The target is a GPW/gp25 family protein from an unclassified Acidovorax.

Target sequence: MDAIHTITASDWQLAIGQPGKALTGLADIAQCFRVILTTPKGSDPLRPDFGSDVWQYVDWPIAQALPHLVRECWDAITLWEPRVTLESIKPRQGDEPHQVVVAIAWRVAGQGATQNAEVAL

Starting nanobody, numbered sequentially along the chain: QVQLVESGGGLVQAGGSLRLSCAASGATFSDYMMTWFRQAPGKEREFVAAVIGDGDRTTYLPSVKGRFTISRDNAKNTVYLQMSSLKPEDTAVYYCGGKPLRYSEGGIYRYYWGQGTQVTVSS

Computed backbone of the complex, before any changes:
């Protein structure tokens, strides 16, 4: 009998030595968006290009920030979350002063129903 | 708990220079985006500049870029705003702000603010 070696969640955590848990067993795409958008590029020493530059614009007046926020979110998610096809990125003023909330519409691999998530920045 | 105290404000003639300081306490300073905002009488508080990391990554409101320089010294938990080529329209109360950079579950993503320091630029 041929046994297929099954990699467990603990094996993956040990292999990558990461603070994140269940990175391979439970894909949470919305959580990935949060991590990508809230991590400034250069902050992760293991992946110096990982993240985004949205931090540069989050405190600008929203009308001036909009094109920069859309571009930065789109580019970062496209690069670092290849499982999705983005449909829209809509930044808005959040409930707290100087808080931006980004509404993200997307599909898994460009198929199926549109999914929605919000990320506070 | 983060506490921020600004200093260095004052009266200066147009064309002059001024350096603001912001002493931070109560947190790991390098984990925060540190900012300067300003508020002129009758106007909303507006963003001026931000710095992250070791001070190597900065951003500015376009109207002050080239005249103002934000910097930080993480060893001293201090943020600076070097202002030059000052104009009367730069007159405002300047506020230091700090905001956690990285997402954490259950985290609070809000600014901590200082009390402000007055900058007055005379013509």
């Amino acid at each position: 009998m041929d046994a297929i070696h099954t990699i467990t969640a603990s094996d993956w955590q040990l292999a990558i030595g990461q603070p994140g848990k269940a990175l391979t067993g439970l894909a949470d795409i919305a959580q990935c968006f949060r991590v990508i958008l809230t991590t400034p590029k250069g902050s992760d020493p293991l992946r110096p290009d990982f993240g985004s530059d949205v931090w540069q614009y989050v405190d600008w007046p929203i009308a001036q920030a909009l094109p920069h926020l859309v571009r930065e979110c789109w580019d970062a998610i496209t690069l670092w979350e290849p499982r999705v096809t983005l449909e829209s990125i809509k930044p808005r003023q959040g409930d707290e002063p100087h808080q931006v909330v980004v509404a993200i519409a997307w599909r898994v691999a460009g198929q199926g129903a549109t999914q929605n998530a919000e990320v506070a920045l | 708990q983060v506490q921020l105290v600004e200093s260095g404000g004052g009266l200066v003639q147009a064309g002059g220079s001024l350096r603001l300081s912001c002493a931070a306490s109560g947190a790991t300073f390098s984990d925060y985006m540190m900012t300067w905002f300003r508020q002129a009488p009758g106007k909303e508080r507006e963003f001026v500049a931000a710095v992250i990391g070791d001070g190597d990554r900065t951003t500015y409101l376009p109207s002050v870029k080239g005249r103002f320089t934000i910097s930080r010294d993480n060893a001293k938990n201090t943020v600076y705003l070097q202002m030059s080529s000052l104009k009367p329209e730069d007159t405002a109360v300047y506020y230091c702000g700090g905001k956690p950079l990285r997402y954490s579950e259950g985290g609070i993503y809000r600014y901590y603010w200082g009390q402000g320091t007055q900058v007055t630029v005379s013509s």

All structures and changes in binding described here are predicted, not measured.

## Trial 1

Per the model, Ile52→Leu + Arg57→Gln + Lys99→Leu + Tyr111→Trp moves binding downward relative to the starting design, which is the first baseline. None of the old residues, at 52 and 57 in CDR2 or 99 and 111 in CDR3, holds a stable contact with the target, and the variant cannot be placed reliably. The contacts leave the drop unexplained, and the swaps are discarded.

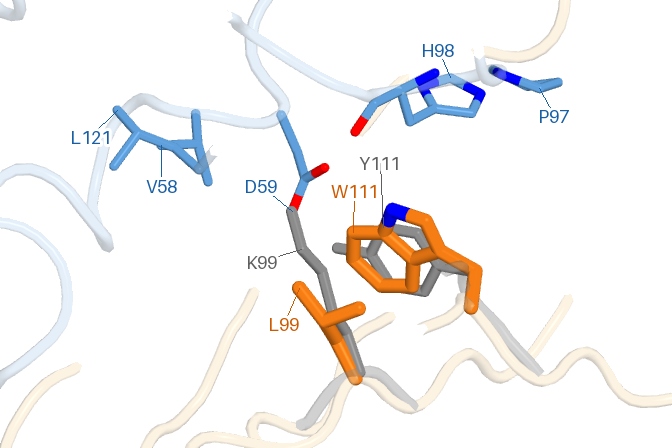
Tyr111→Trp and Lys99→Leu laid onto the earlier pose, with old side chains gray, new ones orange, and target residues including Val58, Asp59 and His98 blue. These views use one predicted model apiece and draw its polar contacts as dashes; the text goes by what most predictions agree on, which may be fewer bonds.

## Trial 2

Applied to the baseline, Glu105→Ser is predicted to favor binding. Neither side chain at this CDR3 position engages the target steadily, but the binder shifts. Its Thr59 now rests against target Trp55, and its Tyr109 meets target Glu96 and hydrogen bonds to the backbone of target Pro97. Removing a negative charge or some bulk may help indirectly by allowing this seating. Ser105 joins the baseline.

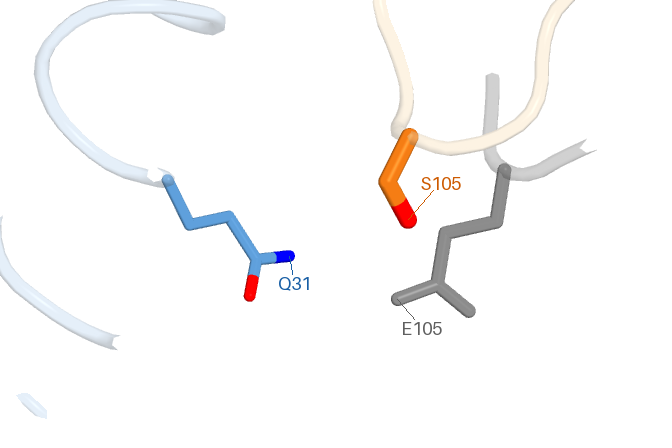
Glu105→Ser, shown with target Gln31.

## Trial 3

With Phe29→Ile + Lys99→Arg + Ile108→Tyr + Tyr111→Arg, the binder is expected to bind more tightly. In CDR3, Tyr111 hydrogen bonds to target Asp59 and lies against it and target His98, whereas Arg111 pairs with Asp59 in a salt bridge. Lys99 only grazes target Val58 and Leu121, while the longer Arg99 hydrogen bonds to the Leu121 backbone. Position 108 gains a faint contact with target Ala120, and position 29 in CDR1 has no lasting contact either way.

The pose changes, and binder Leu101 loses its packing with target Pro40, as does binder Tyr109 with target Glu96 and Gln99. The new polar bonds plausibly outweigh these losses, though this trial isolates no single swap. All four are carried forward.

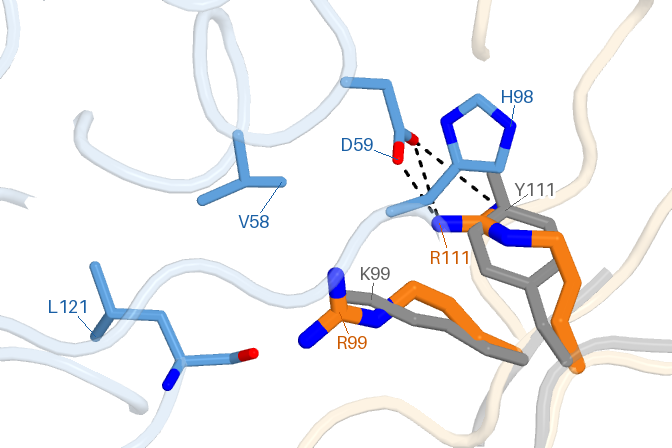
Lys99→Arg and Tyr111→Arg with target Val58, Asp59, His98 and Leu121.

## Trial 4

After Arg57→Phe + Thr59→Tyr + Tyr108→Ser + Tyr109→Lys, modelled binding falls far below the baseline. In the baseline's CDR2, Arg57 and Thr59 both lean on target Trp55 and hydrogen bond to the target backbone, at Lys41 and Gln56 respectively. In CDR3, Tyr109 covers target Leu121 and Tyr108 brushes target Ala120.

The variant has no dependable pose. Phenylalanine cannot make arginine's hydrogen bond, and tyrosine may be too large for position 59, but the blame cannot be divided. The baseline stays.

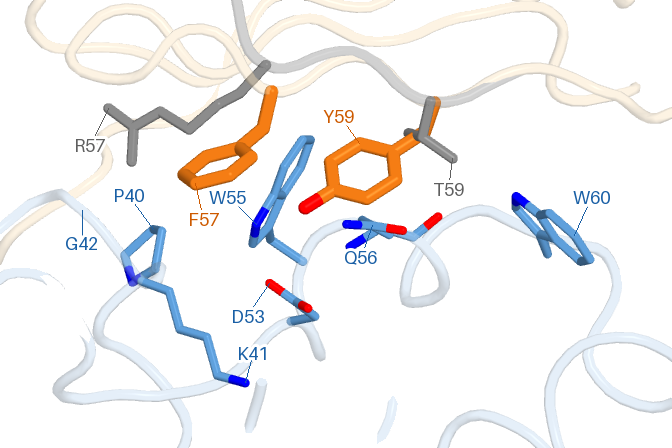
Thr59→Tyr and Arg57→Phe laid onto the earlier pose, near target Lys41, Trp55 and Gln56.

## Trial 5

Arg111→Ile disfavors binding in the prediction. The salt bridge to target Asp59 disappears, and the isoleucine sits against target His98 instead. Binder Arg99 also gains packing with target Val58 and a hydrogen bond to the His98 backbone. These additions apparently do not repay the loss of a charged partner for the aspartate, so Arg111 stays.

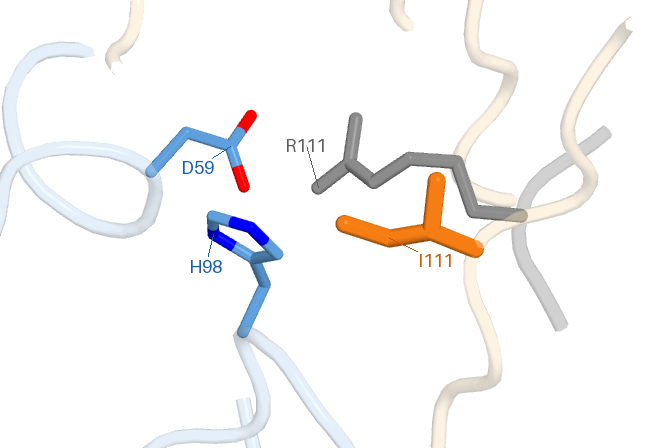
Arg111→Ile beside target Asp59 and His98.

## Trial 6

With Thr35→Val, the binder is expected to hold about as tightly as the baseline. This CDR1 swap trades a hydroxyl for a methyl, and both residues only skim target Asp59, which suggests the hydroxyl contributes little. A backbone hydrogen bond appears between binder Tyr60 and target Trp60 without a clear benefit. The swap is not kept.

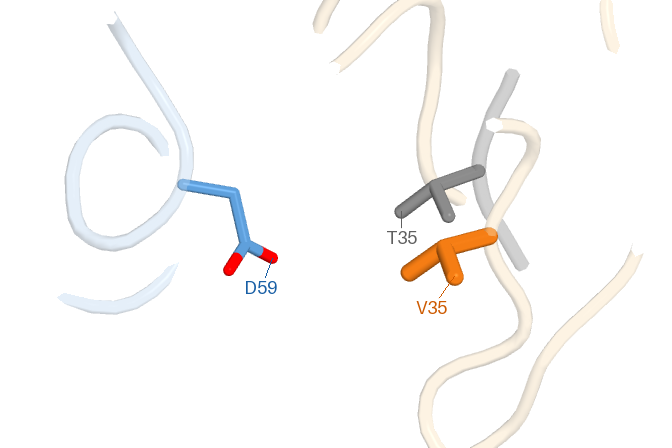
Thr35→Val beside target Asp59.

## Trial 7

Per the model, binding after Met33→Ile + Ile52→Asn + Tyr109→Arg + Arg110→Lys moves downward. Position 33 in CDR1 still touches target Trp55. So does position 52, but asparagine gives up isoleucine's contact with target Pro40. Arg109 exchanges tyrosine's packing against target Leu121 for a hydrogen bond to its backbone and contact with target Thr38. Position 110 stays unengaged.

As the binder shifts, its Thr59 leaves target Trp55 and its Arg99 loses the bond to target Leu121. Reduced nonpolar packing is a plausible cause, though no one swap can be singled out. None is kept.

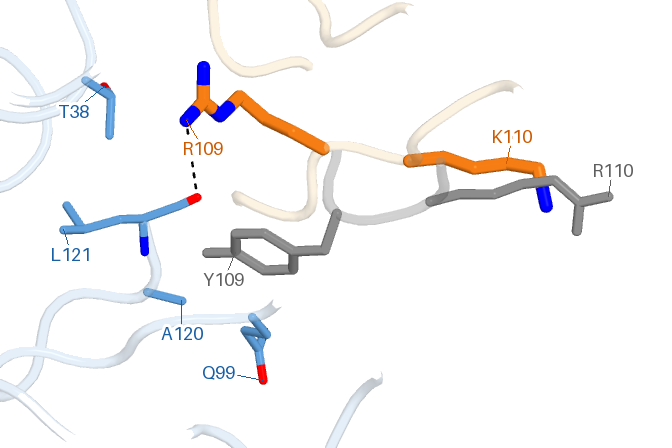
Tyr109→Arg and Arg110→Lys with target Thr38, Gln99, Ala120 and Leu121.

## Trial 8

Applied alone, Ile52→Thr is predicted to disfavor binding strongly. Isoleucine spans target Pro40 and Trp55, while threonine reaches only Trp55, like the asparagine in trial 7. A shorter, more polar side chain probably fills the space beside these two rings poorly. The baseline keeps Ile52.

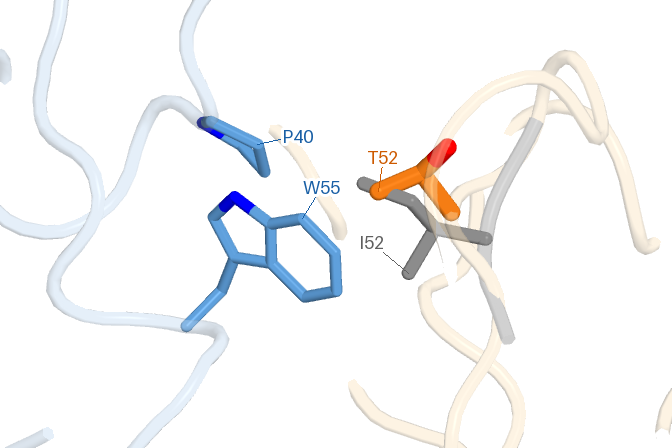
Ile52→Thr with target Pro40 and Trp55.

## Trial 9

With Arg57→Thr + Thr58→Ile + Arg102→Gly + Arg111→Glu, the binder is expected to bind much less tightly. In the baseline, Thr58 in CDR2 and Arg102 in CDR3 make only glancing contacts, with target Trp55 and Thr38 respectively. The other arginines do more: Arg57 bonds to the backbone of target Lys41 and lies on Trp55, and Arg111 pairs with target Asp59.

No trustworthy pose emerges for the variant. Glutamate would probably repel Asp59, but that is only one possible cause among four swaps. All are dropped.

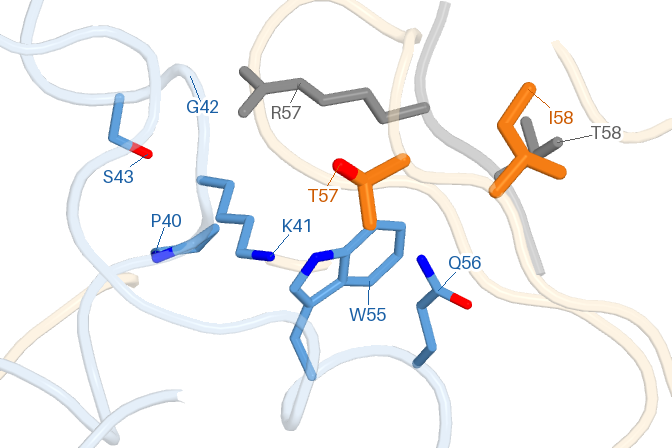
Arg57→Thr and Thr58→Ile laid onto the earlier pose, near target Pro40, Lys41, Trp55 and Gln56.

## Trial 10

Computed binding after Arg102→Gln moves neither up nor down to any clear degree. Arginine lightly touches target Thr38, and glutamine lightly touches target Thr38 and Thr39. In this pose the position seems too peripheral for its charge to matter. Arg102 remains.

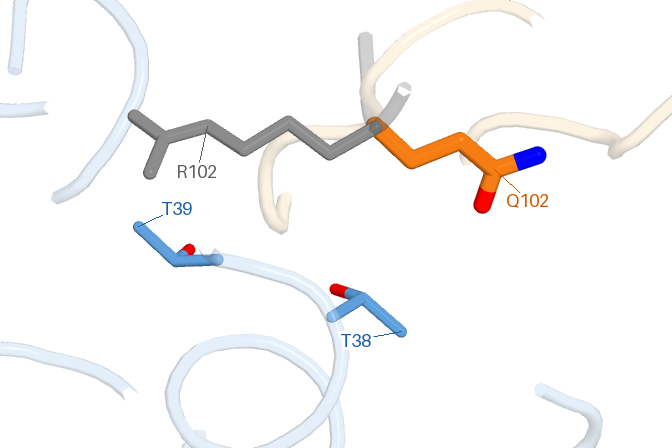
Arg102→Gln near target Thr38 and Thr39.

## Trial 11

Applied to the baseline, Arg111→Tyr disfavors predicted binding. The restored starting residue packs against target Asp59 and hydrogen bonds to it, but cannot form a salt bridge. This isolates one swap from trial 3 and, together with trial 5, suggests that Asp59 is better served by a positive charge than by a neutral donor or a hydrophobic neighbor. Arg111 is retained.

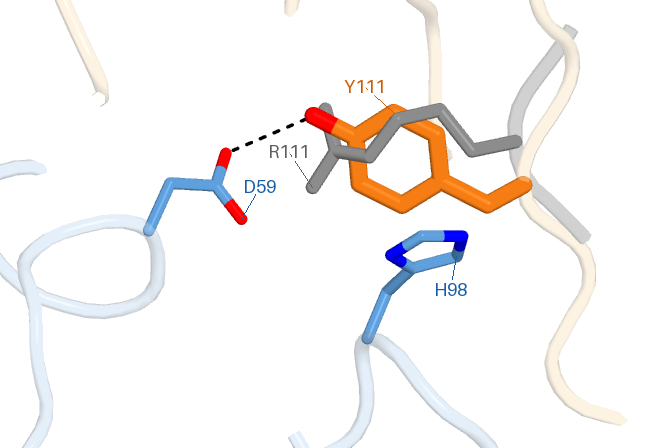
Arg111→Tyr beside target Asp59 and His98.

## Trial 12

With Ile52→Leu + Arg57→Gly + Tyr109→Phe + Arg111→Met, far weaker binding is expected. Two swaps are conservative, altering Ile52 against target Pro40 and Trp55, and Tyr109 against target Leu121. The others remove the arginines that bond to the backbone of target Lys41 and to target Asp59. Losing those anchors is a reasonable explanation, but the variant's placement is uncertain and the milder swaps cannot be cleared. The baseline is unchanged.

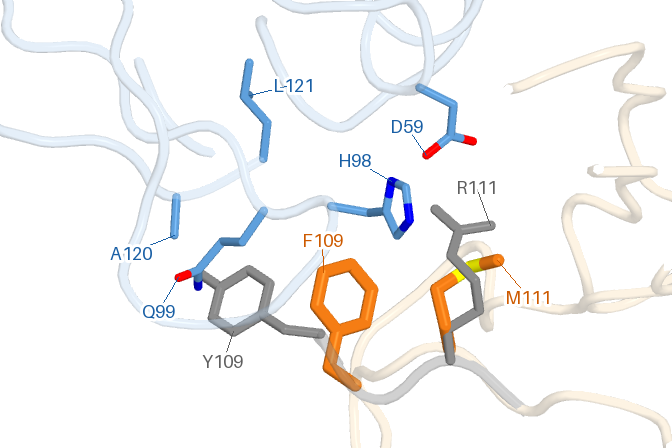
Tyr109→Phe and Arg111→Met laid onto the earlier pose, near target Asp59, His98 and Leu121.

## Trial 13

Per the model, Thr59→Val sends binding sharply downward. Binder Thr59 nestles against target Trp55 and Gln56 and hydrogen bonds to the Gln56 backbone. Valine has nearly the same shape but no hydroxyl, and with it the binder finds no reliable pose. The hydrogen bond therefore looks important, especially as the same exchange makes little difference at position 35, where there is no such bond to the target. Thr59 stays.

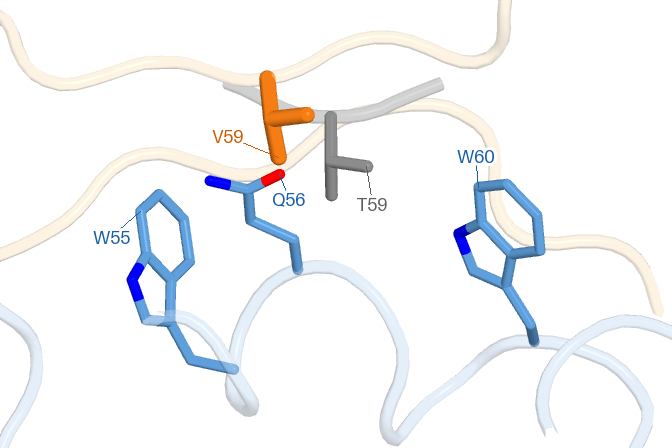
Thr59→Val laid onto the earlier pose, with target Trp55, Gln56 and Trp60.

## Trial 14

Ser104→Pro strongly favors binding in the prediction. Neither residue at this CDR3 position has a persistent target contact, yet the binder resettles. Its Arg99 moves its hydrogen bond from the backbone of target Leu121 to that of target Thr38, its Leu101 meets target Ser43, and its Tyr60 backbone bonds to target Trp60. Binder Ile52 lets go of target Pro40, so that contact seems dispensable in the new pose.

Proline restricts the backbone and may hold the loop in a shape that fits the target. Pro104 enters the baseline.

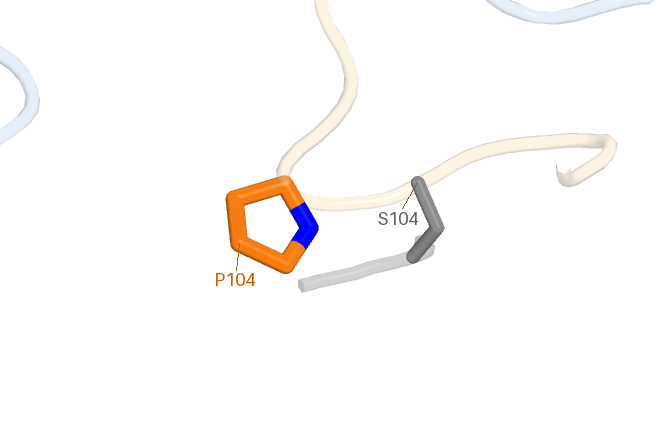
Ser104→Pro with the old binder laid onto the new pose and no target residue close enough to draw.

## Trial 15

With Gly106→Ala, the binder is expected to bind far less tightly. This CDR3 position has no steady contact before or after, but nearby binder residues lose theirs: Arg99 its bond to the backbone of target Thr38, Leu101 its packing with target Ser43, and Arg102 a salt bridge with target Asp44. Glycine allows backbone angles that alanine resists, so the added methyl may distort the loop. The swap is discarded.

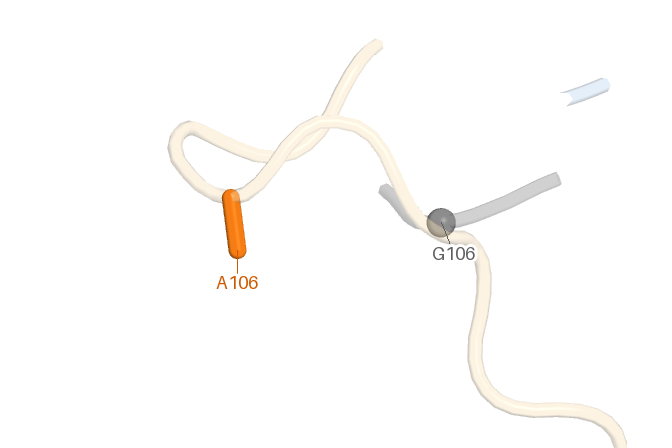
Gly106→Ala with the old binder laid onto the new pose and no target residue near enough to show.

## The final design and what the target wants

The best design comes from trial 14 and is predicted to bind far better than the start, with a confidently modelled interface. It carries Phe29→Ile + Lys99→Arg + Ser104→Pro + Glu105→Ser + Ile108→Tyr + Tyr111→Arg.

Final sequence: QVQLVESGGGLVQAGGSLRLSCAASGATISDYMMTWFRQAPGKEREFVAAVIGDGDRTTYLPSVKGRFTISRDNAKNTVYLQMSSLKPEDTAVYYCGGRPLRYPSGGYYRRYWGQGTQVTVSS

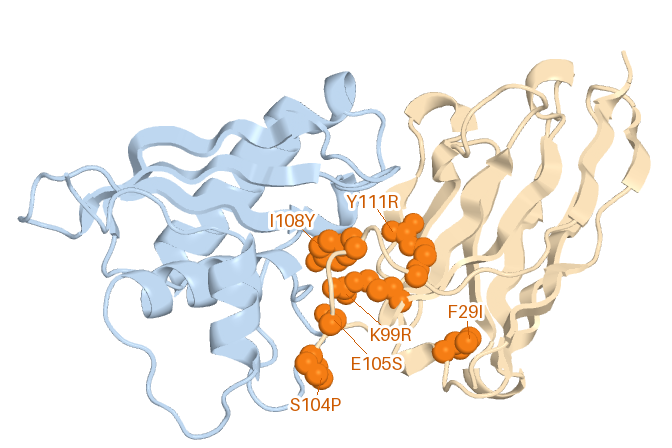
The whole final complex, with the target pale blue, the binder pale orange and side chains that differ from the start as orange spheres.

The predictions favor a binder that surrounds target Trp55, here with Met33, Ile52, Arg57, Thr59 and Tyr108. Single swaps support a hydrophobic isoleucine at 52 and a threonine at 59, whose hydroxyl reaches the backbone of target Gln56. Binder Arg57 also bonds to the backbone of target Lys41 and pairs with target Asp53, while binder Tyr108 and Tyr109 pack around target Leu121, though these three are changed only in combinations. The binder's framework adds packing, untested by swaps, from Phe37, Phe47, Leu61 and Pro62 around target Asp59, Trp60 and Pro61.

In CDR3, the predictions favor arginine at 111 opposite target Asp59. They also favor Pro104, Ser105 and Gly106, which probably shape the loop so that Arg99, Leu101 and Arg102 reach target Thr38, Ser43 and Asp44. The changes to avoid are a small polar residue at 52, loss of the hydroxyl at 59, loss of the positive charge at 111, and even a small side chain at 106.